# Shaping a nanobody against a heavy-metal-associated domain

A surface that mixes exposed hydrophobic side chains with charged groups poses a chemical problem: a binder must cover the former without stripping the latter of water and leaving them unpaired. The site studied here, on a heavy-metal-associated domain-containing protein from Winogradskyella, was such a surface. Structures and outcomes were all computed, so every effect on binding is a prediction.

Target sequence: MSLISNKVVPGKEGQVFGTNAKLSKDLEKIRQKILTVPGVNHVTINEHVFPRELKVCTDCLVELKAIEDVVIPLGFHVVPKEAFDF

Starting nanobody: QVQLQESGGGLVQPGGSLRLSCTASESISSFDTVGWYRQISGKERELVARIYTGDGSTDYSDSVKGRFTITRDNTKNTVYLQMNSLKRGDTAVYYCNAFYIGRGSVRKIWGQGTQVTVSS

Backbone model:
Amino acid sequence: MSLISNKVVPGKEGQVFGTNAKLSKDLEKIRQKILTVPGVNHVTINEHVFPRELKVCTDCLVELKAIEDVVIPLGFHVVPKEAFDF
Amino acid sequence: QVQLQESGGGLVQPGGSLRLSCTASESISSFDTVGWYRQISGKERELVARIYTGDGSTDYSDSVKGRFTITRDNTKNTVYLQMNSLKRGDTAVYYCNAFYIGRGSVRKIWGQGTQVTVSS
């Protein structure tokens, strides 16, 4: 489990998010924005699944809202995979 | 609240054609994708085709590429699946699906399904 009480738990496992972005260029913009969130150290993209996924690894507890909020201005959303039955 | 209504299923010979329709009770532009899944008896529901409402791009399963075409008519809130060169293996219940990712939530909406039977 990579979430506790709406926060991403630090570690190498990371938290997987689904997104409504599909194009490689948009996924890269999202990845770069999530990297600006304090505590986020690594983000990888999986564009071979539907919906597309990003895996976010952190060095500390990071609020889910902080990650979600940096993505919204790009015109997309991210949601935790475990919070919804994909 | 949102409803999807399928129509156009039926009995058809191998090599024949059918067109399925899926009409939404609200604008199809309010979803990220609208598409078709099917359930072959004894198997899990599988993707057939989807259309992305933003740019109109499409995904198809490998088993239907070149034979099936998904299209949309935004003025009728309807998505179509044109099925050509039907095979006995295409026999299934076909479901319309609408999918949306928003702030903190994901919504999946299913129609009730329409039967397609391809028999020799």

Numbering runs sequentially along each chain, with no antibody scheme. Each step altered the nanobody and was compared with the parent, the best design up to that point.

## Step 1. R103Y

R103Y left predicted binding about the same, so the parent stayed. In CDR3, Arg103 had formed a salt bridge with target Asp69 but lay near the like-charged Lys65. Tyrosine hydrogen-bonded to Asp69 instead, keeping the packing on target Ile72 and the backbone bond to His77. Losing an attraction and a repulsion together may have evened out.

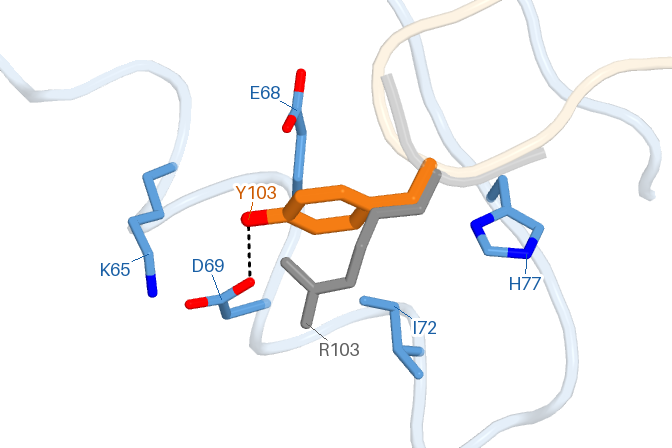
R103Y near target Lys65, Asp69, Ile72 and His77, with the old side chain gray, the new one orange and target residues blue. Throughout, dashed lines are the polar contacts of just the one model drawn; only those that persist from model to model count as bonds in the text.

## Step 2. R50T

R50T gave a poorer predicted binder and was dropped. Both side chains at this CDR2 position touched target Phe50, and binder Asp59 even gained a salt bridge with target Arg52. The contacts did not explain the decline, though the smaller threonine may have covered the ring less well.

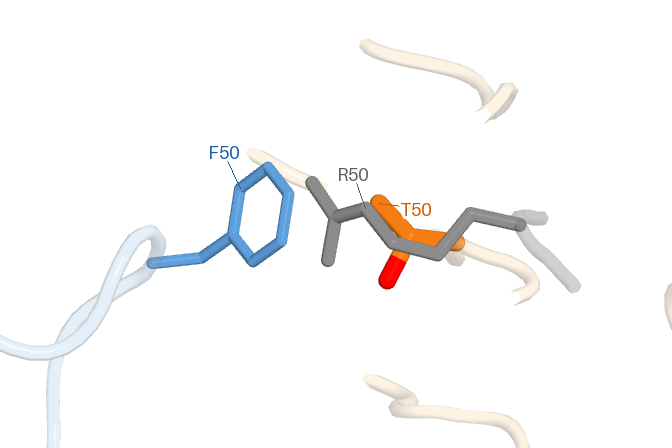
R50T beside target Phe50.

## Step 3. G54D/I101M

G54D/I101M made a better predicted binder and became the parent. In CDR2, Gly54 had lacked any steady contact, whereas aspartate paired with target Lys22. In CDR3, the flexible methionine kept isoleucine's contacts with target Thr19, Asn20, Pro51, His77 and Val79 and also reached Gly18. Either substitution could have supplied the gain, which came despite a lost hydrogen bond from binder Asp32 to Asn20.

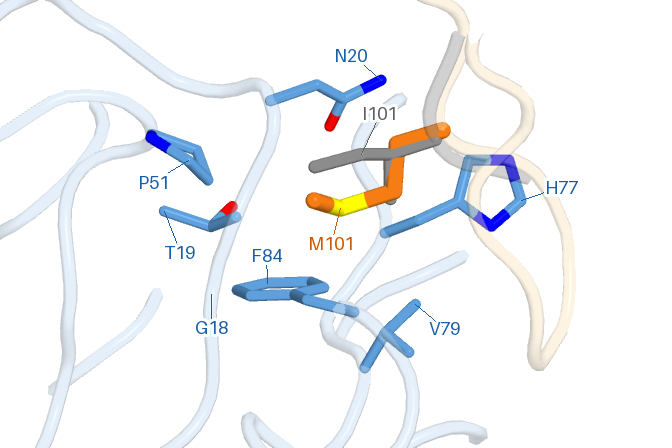
I101M among target Gly18, Thr19, Asn20, Pro51, His77 and Val79.

## Step 4. V106A

A better predicted binder came from V106A, which was carried forward. Valine in CDR3 had rested on target Val79 and Phe84; alanine lay against Phe84 and Phe86 and made a backbone-to-backbone hydrogen bond with Asp85. Binder Asp32 recovered its hydrogen bond, and Arg103 paired with target Glu68. The smaller side chain probably let the two backbones approach.

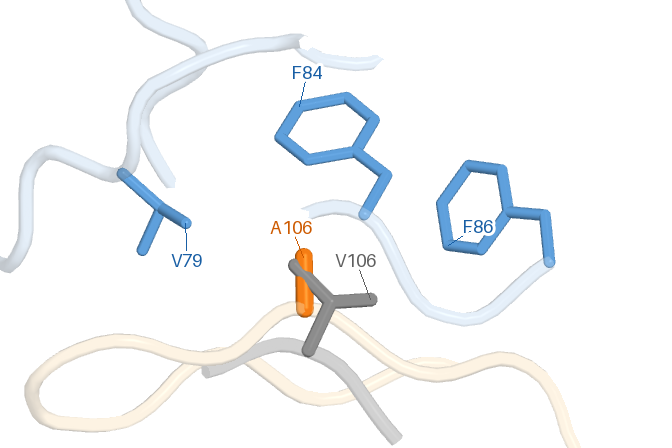
V106A beside target Val79, Phe84 and Phe86.

## Step 5. D32Y/A106I

D32Y/A106I was a far poorer predicted binder and was discarded. The complex could not be modeled reliably, so the new contacts were unknown. Tyrosine might have disrupted the CDR1 hydrogen bond to target Asn20, or isoleucine might have crowded the backbone pairing with Asp85.

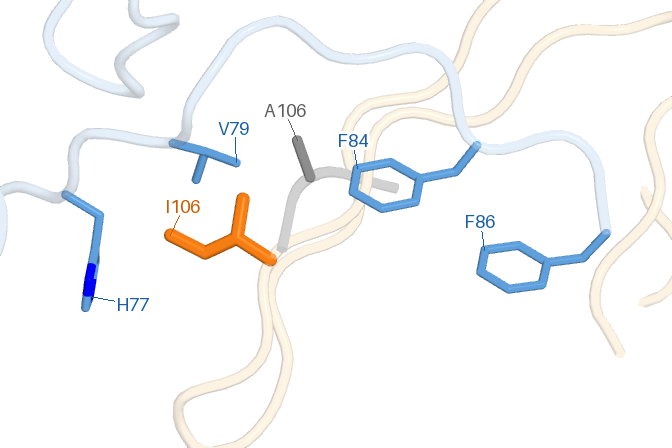
A106I with target His77, Val79, Phe84 and Phe86.

## Step 6. T33W/R107K

T33W/R107K produced a much poorer predicted binder, and the parent stood. Tryptophan in CDR1 extended threonine's contact with target Phe50 to Pro51, but binder Phe99 lost Phe50 and Phe86, and Met101 lost Pro51. The bulky indole may have displaced these neighbors. In CDR3, Lys107 still touched target Asp85 but lacked arginine's salt bridge.

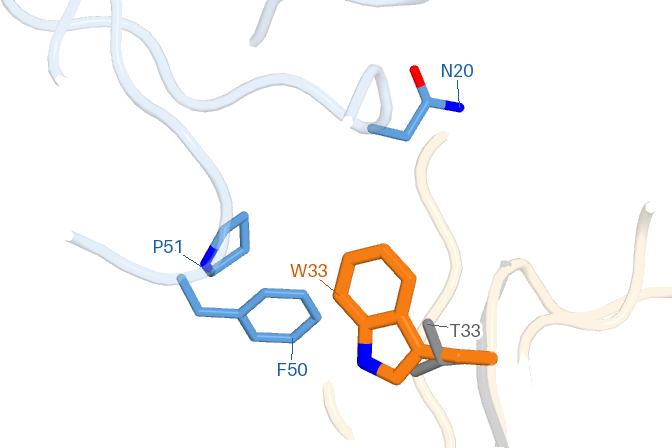
T33W near target Asn20, Phe50 and Pro51.

## Step 7. D32N/Y52R

With D32N/Y52R, the nanobody was a far poorer predicted binder, and both substitutions were dropped. No dependable binding arrangement emerged. Tyr52 in CDR2 had packed on target Lys22 and Phe50, so arginine there might have repelled the lysine. Removing the charge from Asp32, the partner of target Asn20, could also have mattered.

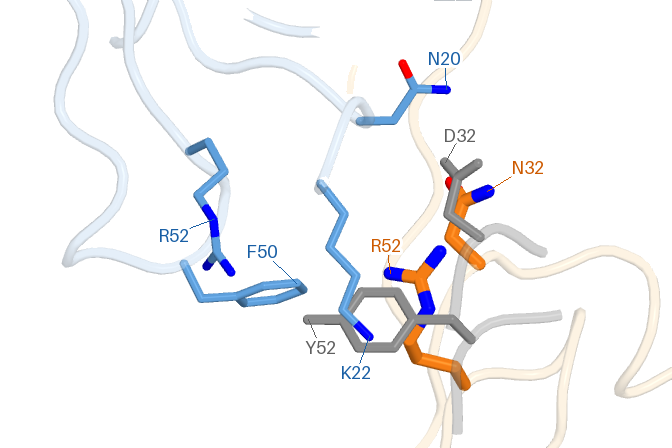
D32N/Y52R with target Asn20, Lys22, Phe50 and Arg52.

## Step 8. T33S/Y52N

T33S/Y52N was also set aside as a much poorer predicted binder. Ser33 only grazed target Phe50, while Asn52 lost that ring and scarcely reached Lys22. Binder Phe99 and Ala106 both left target Phe86. Shrinking two side chains together probably left Phe50 too exposed.

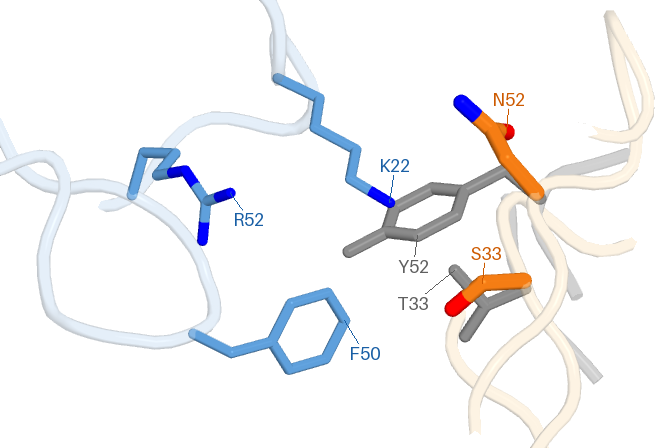
T33S/Y52N near target Lys22, Phe50 and Arg52.

## Step 9. M101L

M101L yielded a poorer predicted binder, so methionine stayed. Leucine held target Thr19, Asn20, Val79 and Phe84 but lost Gly18, Pro51 and His77, and the backbone bond from binder Ala106 to Asp85 disappeared. Since the two residues are similarly hydrophobic, methionine's longer, unbranched shape likely made the difference.

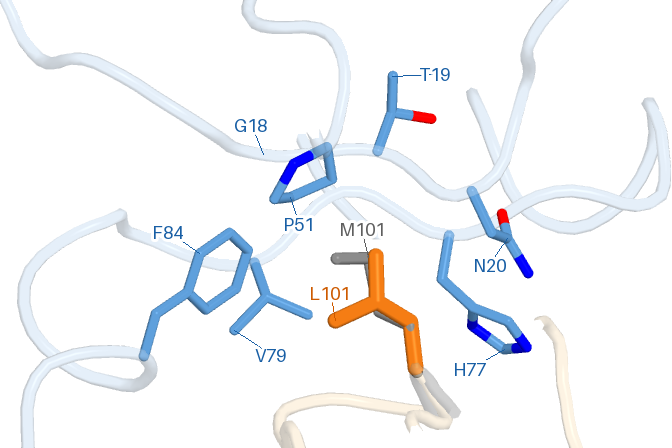
M101L among target Gly18, Thr19, Asn20, Pro51, His77, Val79 and Phe84.

## Step 10. S57Y/K108Y

S57Y/K108Y was a better predicted binder and replaced the parent. In CDR2, Tyr57 packed against target Lys22, exchanging serine's hydrogen bond for broader contact. In CDR3, Lys108 had touched only target Phe86, whereas tyrosine met Phe50, Phe84 and Phe86 and bonded backbone to backbone with Asp85. A ring plausibly suited this aromatic cluster, although neither substitution was tested alone.

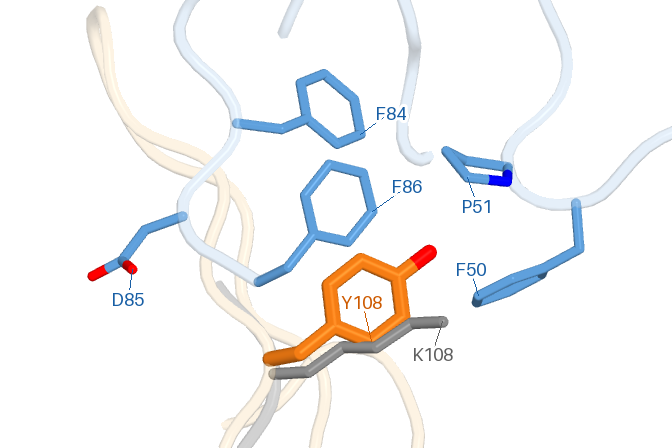
K108Y among target Phe50, Pro51, Phe84, Asp85 and Phe86.

## Step 11. D54Y/F99M

D54Y/F99M gave a far poorer predicted binder and was not kept. Tyr54 gave up the salt bridge, merely brushing target Asn20 and Lys22. In CDR3, Phe99 had spanned target Phe50, Pro51 and Phe84, but methionine reached only Phe50. The lost charge pair, the lost ring or both could have been responsible.

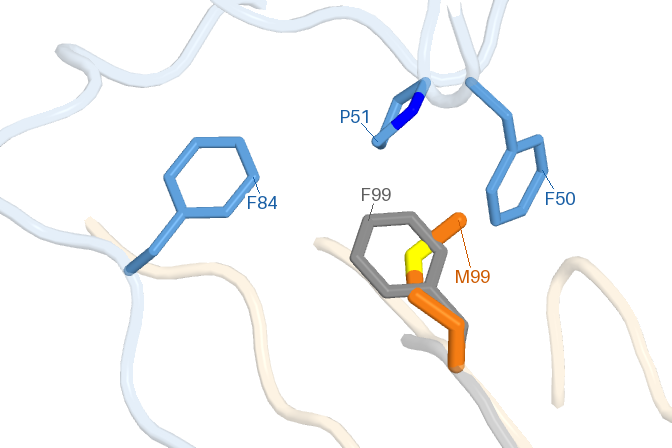
F99M beside target Phe50, Pro51 and Phe84.

## Step 12. R50Y/S105M

After R50Y/S105M, the design was neither a better nor a poorer predicted binder, and the parent remained. Tyr50 kept the contact with target Phe50 and hydrogen-bonded to target Arg52, but binder Tyr108 lost Phe50. Met105 in CDR3, like serine, hardly reached target Val79. Alongside step 2, this suggested that size mattered more than charge at binder position 50.

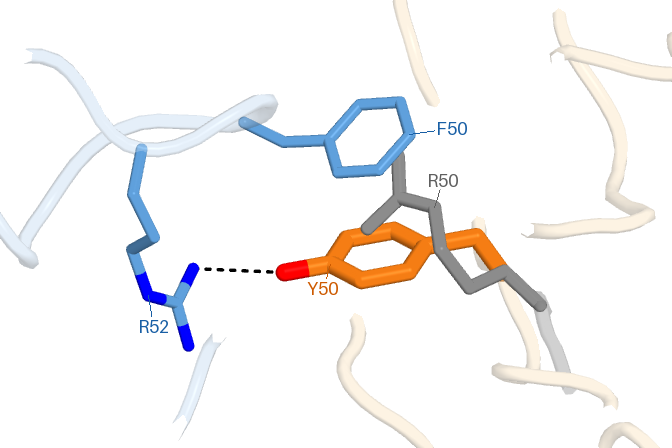
R50Y with target Phe50 and Arg52.

## Step 13. G102H/Y108F

G102H/Y108F was an equally good predicted binder, or nearly so, and was not adopted. His102 in CDR3, like glycine, only skimmed target His77 and Val79. Phe108 reproduced tyrosine's aromatic contacts and backbone bond, suggesting that the hydroxyl was dispensable.

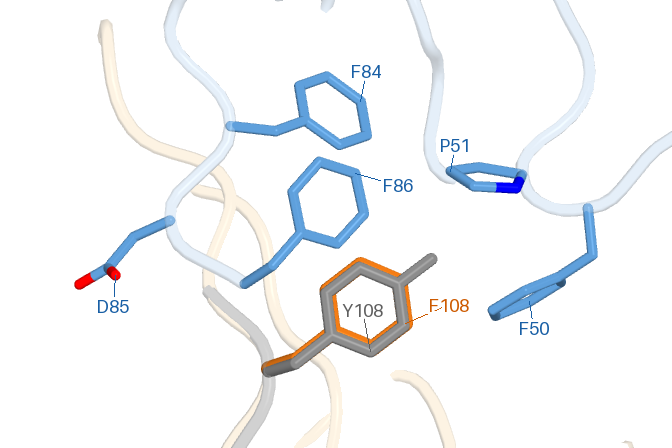
G102H/Y108F, showing position 108 among target Phe50, Phe84, Asp85 and Phe86.

## Step 14. Y52I/Y108N

A far poorer predicted binder resulted from Y52I/Y108N, leaving the parent in place. Ile52 touched target Lys22 but not Phe50, and binder Asp54 lost its salt bridge. Asn108 kept the backbone bond to target Asp85 but none of the aromatic packing. That bond apparently could not make up for removing both rings.

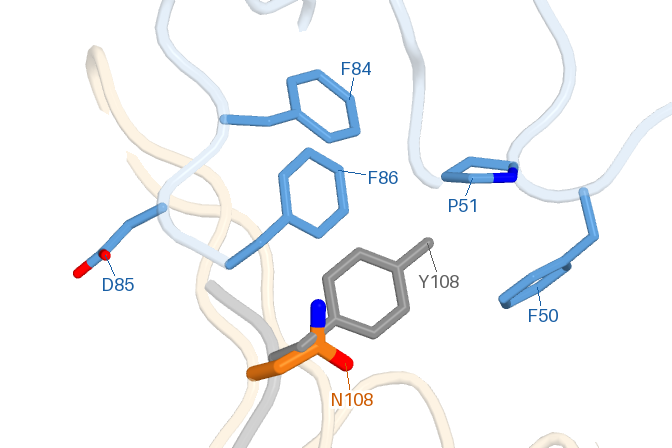
Y108N near target Phe50, Phe84, Asp85 and Phe86.

## Step 15. D54W/Y108L

D54W/Y108L made a poorer predicted binder and was dropped. Trp54 lay against target Lys22 but could not pair with its charge. Leu108 retained only target Phe86 and lost the backbone bond, while binder Tyr52 slipped off Phe50. Hydrophobic bulk seemed an inadequate replacement at one or both positions.

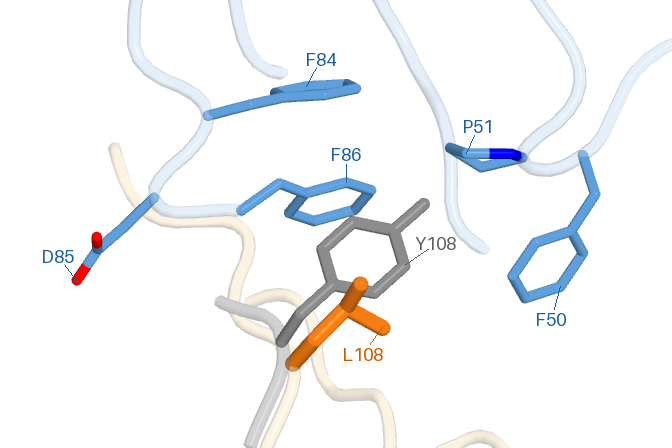
Y108L near target Phe50, Phe84, Asp85 and Phe86.

## Step 16. R107K

R107K alone gave a comparable predicted binder, so arginine stayed. Both side chains packed on target Asp85. This tolerance pointed to T33W as the likelier cause of the decline in step 6, although the parent had since changed.

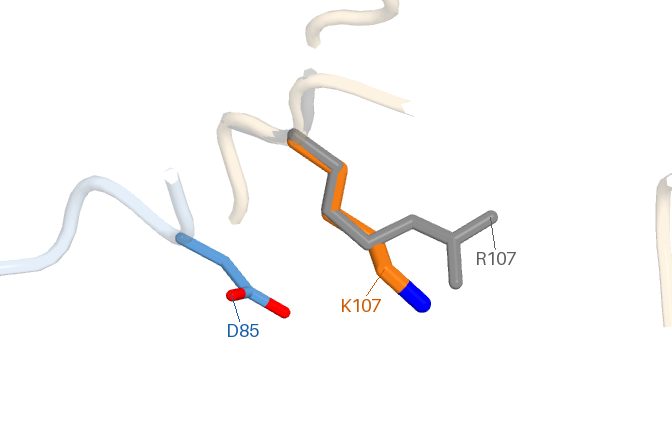
R107K beside target Asp85.

## What the target wants from a binder

The best design came from step 10 and carried G54D, S57Y, I101M, V106A and K108Y. It was a far better predicted binder than the start, with a confidently modeled interface.

Final nanobody: QVQLQESGGGLVQPGGSLRLSCTASESISSFDTVGWYRQISGKERELVARIYTDDGYTDYSDSVKGRFTITRDNTKNTVYLQMNSLKRGDTAVYYCNAFYMGRGSARYIWGQGTQVTVSS

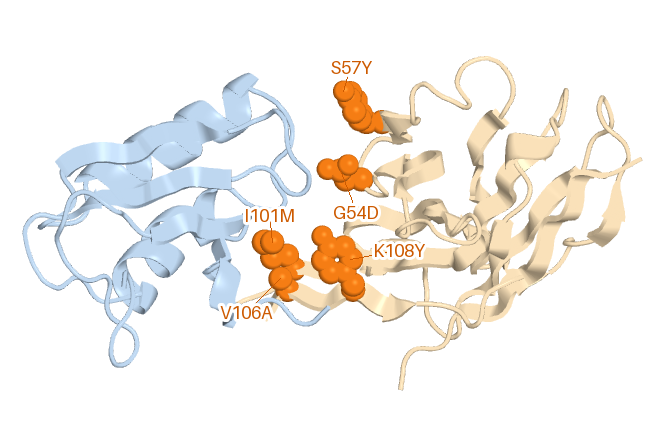
The whole final complex, with the target pale blue, the binder pale orange and side chains that differ from the start as orange spheres.

The predictions favored covering target Phe50, Phe84 and Phe86 with rings: binder Tyr52, Phe99 and either tyrosine or phenylalanine at 108. Thr33 and a large residue at binder position 50 completed the cover of Phe50. Flexible Met101 suited the patch around target Thr19 and Val79, and small Ala106 suited the backbone pairing with Asp85.

Among polar contacts, the favored design surrounded target Lys22 with binder Asp54, Asp55 and Tyr57, and kept Asp32 bonded to target Asn20. Binder positions 102, 103, 105 and 107 tolerated the alternatives tried.

The predictions argued against threonine at binder position 50 and leucine at 101. Less certainly, because the substitutions came in pairs, they discouraged changing Asp32 or Thr33, adding bulk at 106, removing the charge at 54, or giving up the rings at 52, 99 and 108.